Engineer: The target is the flagellar protein FliL from Reinekea, with this sequence: MLSRCFKNRFRFFALSCAVSMGFSFAVAADLPPGTAYVELQPAFTLNYGQTTKVRYLQAAVTLRVRDELAAVVVAVHLDAIRHEIIMLFARQSEETVRSSVGREDILEQALEAVQALMIKETGEILVDRVLFTSWVVQS

The starting binder is a nanobody, numbered sequentially along its chain: QVQLQESGGGLVQAGGSLRLSCKASGIIFSRRIMTWYRQAPGKERELVALIGRFGNIITVDSVKGRFTISRDNVQNTVYLEMNNLKPEDTAVYYCNAIDSLTLENYWGQGTQVTVSS

Analyst: All structures and effects on binding here are computed estimates, untested by experiment.

Engineer: What happens with R53K in the binder's CDR2 together with S100K in CDR3?

Analyst: Predicted binding is greatly reduced. In the starting design, binder Arg53 and Ser100 make backbone hydrogen bonds to Glu112 and Gln115 on a target helix. With the lysines, no reliable pose emerges. A long, charged side chain may fit poorly where a small serine sits, but the two effects cannot be separated. The starting design remains the current lead.

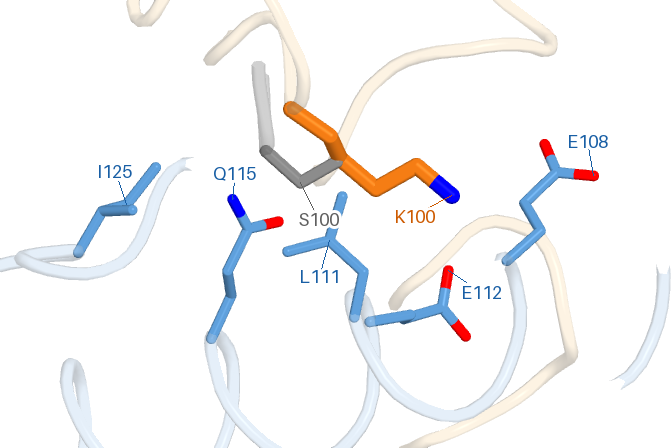
S100K is shown near target Leu111, Glu112 and Gln115, with the old side chain gray, the new one orange and target residues blue. In every panel, a dashed line is a polar contact in that particular model; the description keeps to bonds found in a majority of the models.

Engineer: How does L103Y in CDR3 fare?

Analyst: It scores below the current lead and is dropped. Binder Leu103 rests against Ile125 in a target loop and Asp128 in a strand. The bulkier, stiffer tyrosine may suit that spot less well, though its placement is too uncertain to say.

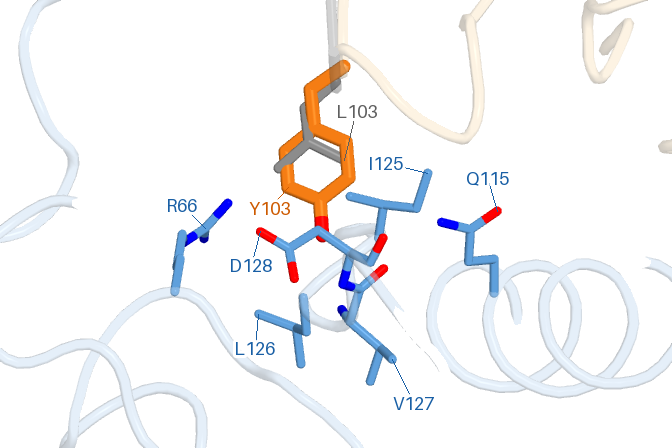
L103Y is overlaid on the earlier pose, near target Ile125, Val127 and Asp128.

Engineer: What about I33N in CDR1?

Analyst: The modelled interface deteriorates sharply, so isoleucine stays. Binder Ile33 only grazes target Gln115, and the asparagine variant has no dependable pose. So light a contact does not explain so large a loss. Perhaps a nonpolar side chain here supports the binding loops, or avoids the cost of burying a polar group.

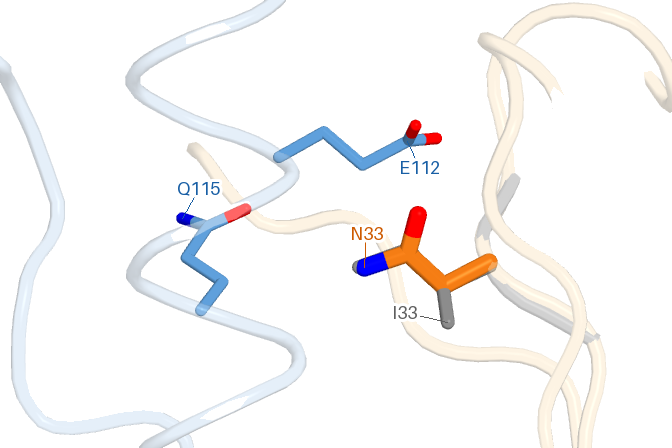
I33N is overlaid on the earlier pose, beside target Glu112 and Gln115.

Engineer: And R31I in CDR1 combined with L50R in CDR2?

Analyst: This variant scores far below the current lead, and neither replacement is kept. Binder Arg31 has no consistent target contact, whereas Leu50 lies against Ala116 and Ile119 on the target helix. The new residues cannot be placed with confidence. Putting a charge against that nonpolar patch is a plausible cause, although R31I may contribute.

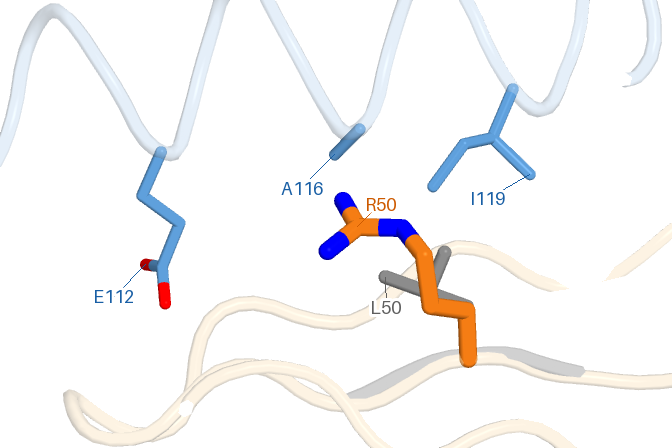
L50R is overlaid on the earlier pose, near target Glu112, Ala116 and Ile119.

Engineer: What does L101A do in CDR3?

Analyst: Predicted binding is reduced, and leucine is retained. Binder Leu101 makes a backbone hydrogen bond to Arg129 on a target strand, and alanine preserves it. That bond therefore does not account for the loss. The larger side chain may help by covering nearby surface or shaping the loop.

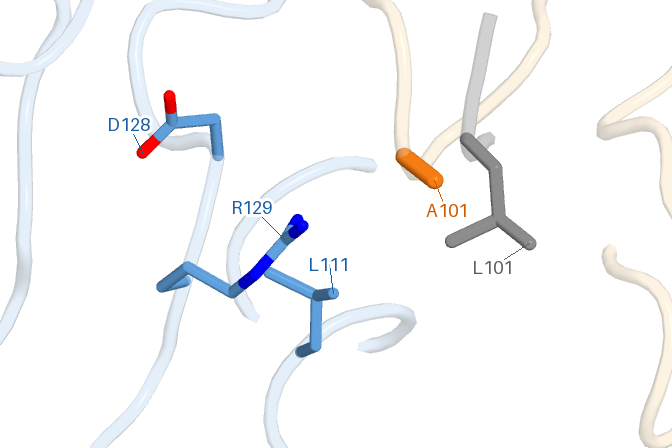
L101A is shown with target Leu111, Asp128 and Arg129.

Engineer: Back in CDR1, what comes of I33D?

Analyst: Predicted binding is greatly reduced, so the current lead stands. Binder Ile33 lightly touches target Gln115, while the aspartate variant finds no convincing pose. Repulsion from target Glu112 is conceivable, but neutral asparagine also does badly, which suggests that losing nonpolar character is the shared problem.

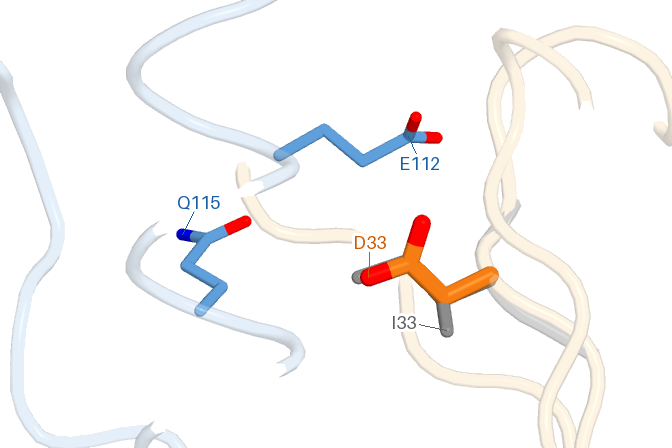
I33D is overlaid on the earlier pose, beside target Glu112 and Gln115.

Engineer: How does L101D in CDR3 compare?

Analyst: It scores below the current lead and is set aside. The backbone hydrogen bond to target Arg129 disappears, and binder Asp101 only brushes target Leu111 and Asp128. A carboxylate is an unpromising partner for either a hydrocarbon or another acid. Together with the alanine result, this suggests that leucine's nonpolar bulk is useful.

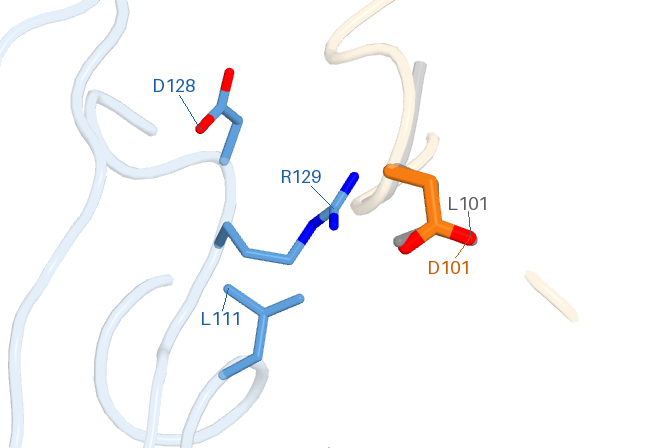
L101D is shown with target Leu111, Asp128 and Arg129.

Engineer: What about N56I in CDR2 with I98L in CDR3?

Analyst: Predicted binding is improved, and this variant becomes the current lead. Binder Asn56 only skims target Glu112, Ala113 and Ala116, whereas Ile56 settles against Glu112 and Ala113. Likewise, binder Ile98 grazes target Ile119 and Ile125, whereas Leu98 packs against Ile125. Binder Arg53 also gains a salt bridge to target Glu108.

Isoleucine plausibly suits the alanine methyl group and the hydrocarbon part of glutamate, while leucine's different branching may reach the target loop better. Neither replacement can be credited alone.

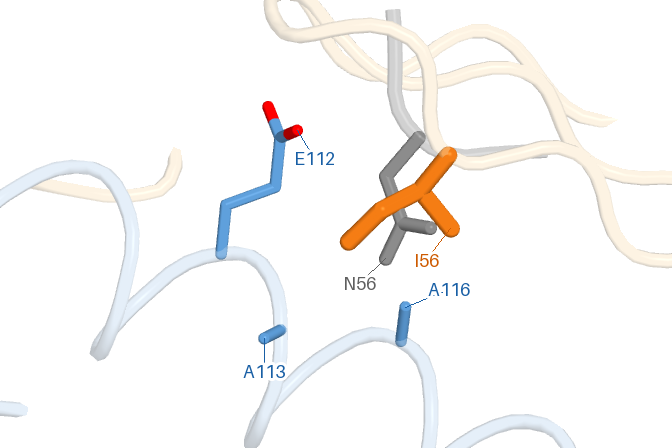
N56I is shown with target Glu112, Ala113 and Ala116.

Engineer: On that background, what follows from L50M and F54L, both in CDR2?

Analyst: The modelled interface deteriorates greatly, and both are discarded. Binder Met50 keeps leucine's contact with target Ala116 but loses Ile119. Binder Leu54, like the phenylalanine, lies against target Glu108, Gln109 and Glu112 and keeps the backbone hydrogen bond to Glu112.

Elsewhere, binder Ile33 loses the packing against target Glu112 that it has in the current lead. Binder Gly55 and Ile56 gain backbone hydrogen bonds to that glutamate, and binder Leu103 reaches target Arg66. These gains apparently cannot offset the lost packing or the missing aromatic ring, though the responsible replacement is unclear.

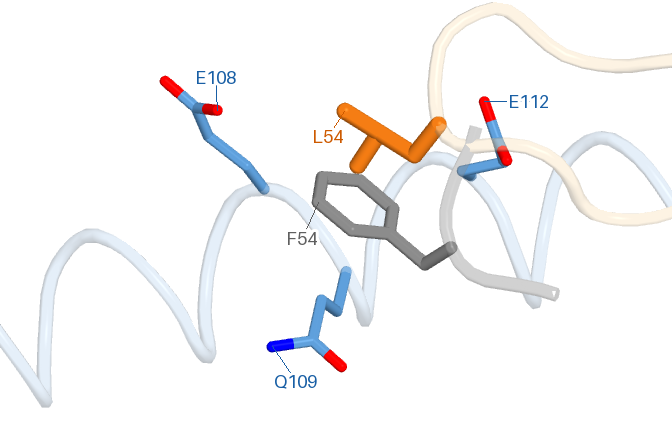
F54L is shown with target Glu108, Gln109 and Glu112.

Engineer: What is the effect of L103R in CDR3?

Analyst: Predicted binding is reduced, so leucine stays. In the current lead, binder Leu103 rests on target Asp128, while Arg103 contacts both Asp128 and Ile125. Despite the opposite charges, no salt bridge appears. The contacts leave the loss unexplained, though confining a flexible, charged side chain may carry a cost.

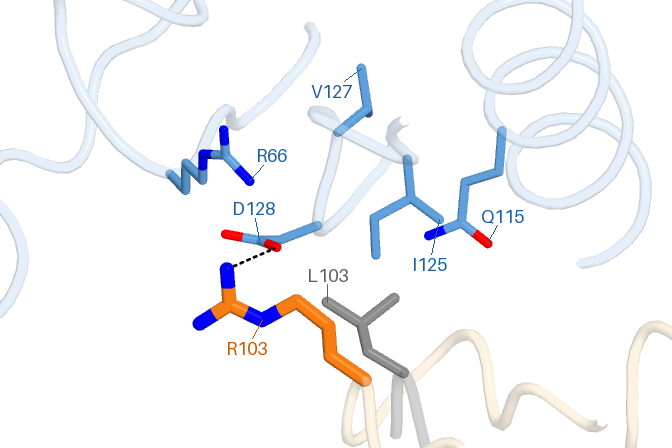
L103R is shown with target Arg66, Ile125 and Asp128.

Engineer: And L103N at the same position?

Analyst: That scores far below the current lead and is not kept. Binder Asn103 sits against target Ile125 instead of Asp128, and binder Leu101 loses its backbone hydrogen bond to target Arg129. With tyrosine and arginine also falling short, a medium-sized aliphatic side chain may best hold this part of CDR3 against the target strand.

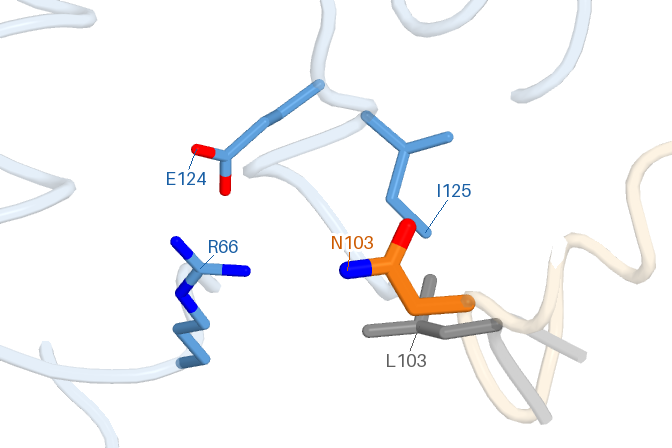
L103N is shown near target Arg66, Glu124 and Ile125, with the old binder overlaid on the new pose.

Engineer: How do I33R in CDR1 and F54N in CDR2 fare together?

Analyst: Predicted binding is sharply reduced, and neither is carried forward. Binder Ile33 and Phe54 both press against target Glu112, with Phe54 also covering Glu108 and Gln109. The variant has no trustworthy pose. Although this stretch of helix is acidic and polar, it seems to favor nonpolar packing partners; either replacement could drive the loss.

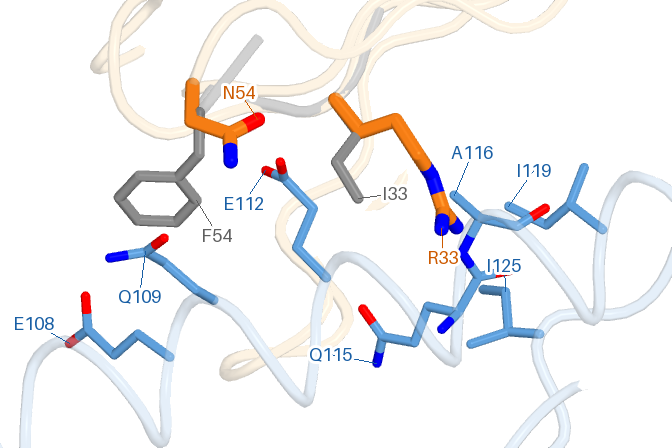
F54N and I33R are overlaid on the earlier pose, near target Glu108, Gln109, Glu112 and Ala116.

Engineer: What does I33M do in CDR1?

Analyst: The modelled interface improves, making this variant the current lead. Binder Met33 keeps isoleucine's contact with target Glu112 and also reaches Ala116, while binder Ser100 gains a hydrogen bond to target Gln115. Unlike asparagine, aspartate or arginine, methionine remains nonpolar, and its longer, flexible chain probably fits the helix surface more fully.

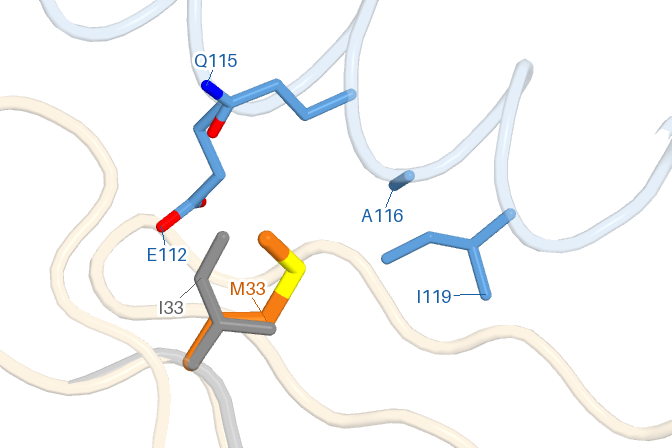
I33M is shown near target Glu112, Gln115 and Ala116, with the old binder overlaid on the new pose.

Engineer: What about the neighboring replacement R32N?

Analyst: Predicted binding is essentially unchanged, and the current lead keeps Arg32. Neither arginine nor asparagine at this CDR1 position makes a lasting target contact. The pose shifts, but with no evident advantage.

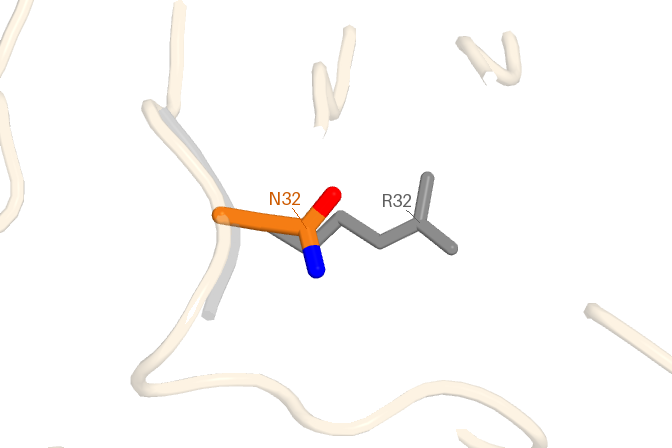
R32N is shown with no target residue close enough to be drawn.

Engineer: And R31K, also in CDR1?

Analyst: It scores about level with the current lead and is not adopted. The pose moves here too, yet binder Lys31, like Arg31, has no stable contact with the target. Keeping the positive charge at a position outside the contact surface plausibly changes little.

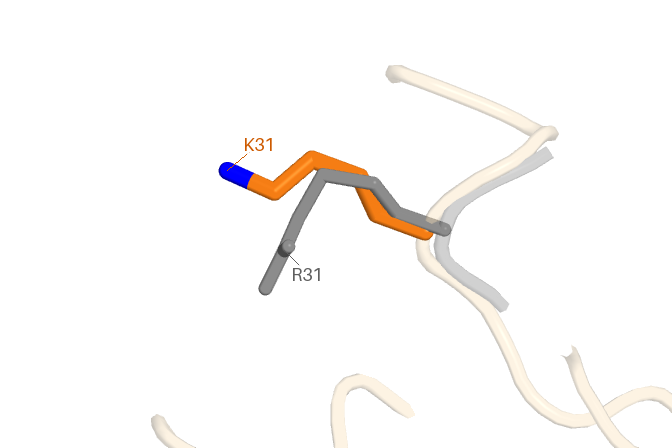
R31K is shown with no target residue close enough to be drawn.

Engineer: What happens with L50T in CDR2 and S100Y in CDR3?

Analyst: The modelled interface deteriorates severely, so both are dropped. In the current lead, binder Leu50 covers target Ala116 and Ile119, while binder Ser100 nestles against target Leu111 and hydrogen-bonds to Gln115. The variant cannot be placed reliably. Threonine may be too short and polar for the first site, and tyrosine too large for the second, but neither is examined alone.

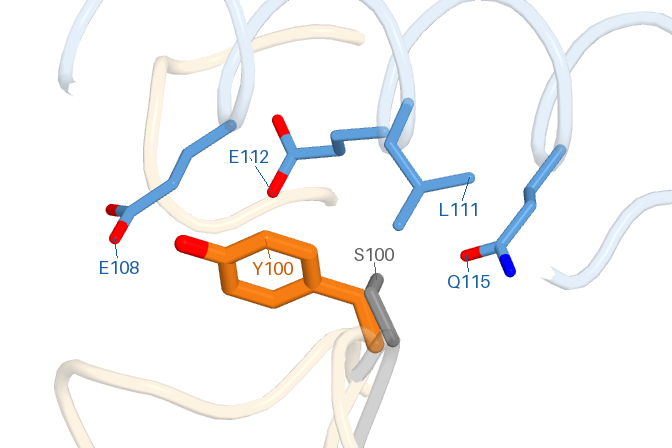
S100Y is shown with target Leu111, Glu112 and Gln115.

Engineer: Which design comes out best overall?

Analyst: The one carrying I33M, N56I and I98L. It scores far above the starting design, and its predicted interface is moderately confident.

Its sequence is: QVQLQESGGGLVQAGGSLRLSCKASGIIFSRRMMTWYRQAPGKERELVALIGRFGIIITVDSVKGRFTISRDNVQNTVYLEMNNLKPEDTAVYYCNALDSLTLENYWGQGTQVTVSS

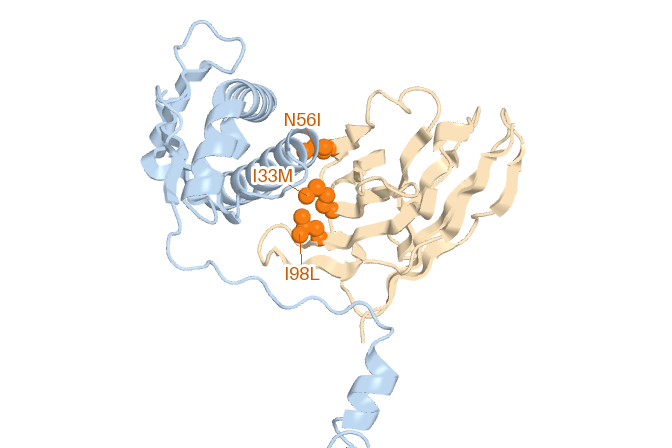
The final complex is shown with the target pale blue, the binder pale orange and side chains that differ from the start as orange spheres.

Engineer: What does this target want from a binder?

Analyst: The predictions favor nonpolar side chains along the target helix from Glu108 to Lys120. Binder Phe54 covers target Glu108, Gln109 and Glu112, with binder Ile56 on Glu112 and Ala113, and Met33 on Glu112 and Ala116. Further along, binder Leu50, Ile58 and framework Leu47 share the surface formed by target Ala116, Ile119 and Lys120. Binder Arg53 adds a salt bridge to target Glu108, and the small Ser100 hydrogen-bonds to target Gln115.

Beside the helix, the predictions favor leucines in CDR3: Leu98 against target Ile125, Leu101 with its backbone bond to target Arg129, and Leu103 against target Asp128.

The clearest things to avoid, from single replacements, are asparagine or aspartate at binder position 33, alanine or aspartate at 101, and tyrosine, arginine or asparagine at 103. Paired replacements argue more tentatively for preserving Leu50, Phe54 and a small residue at 100. Binder positions 31 and 32 tolerate the single replacements tried, with no predicted gain.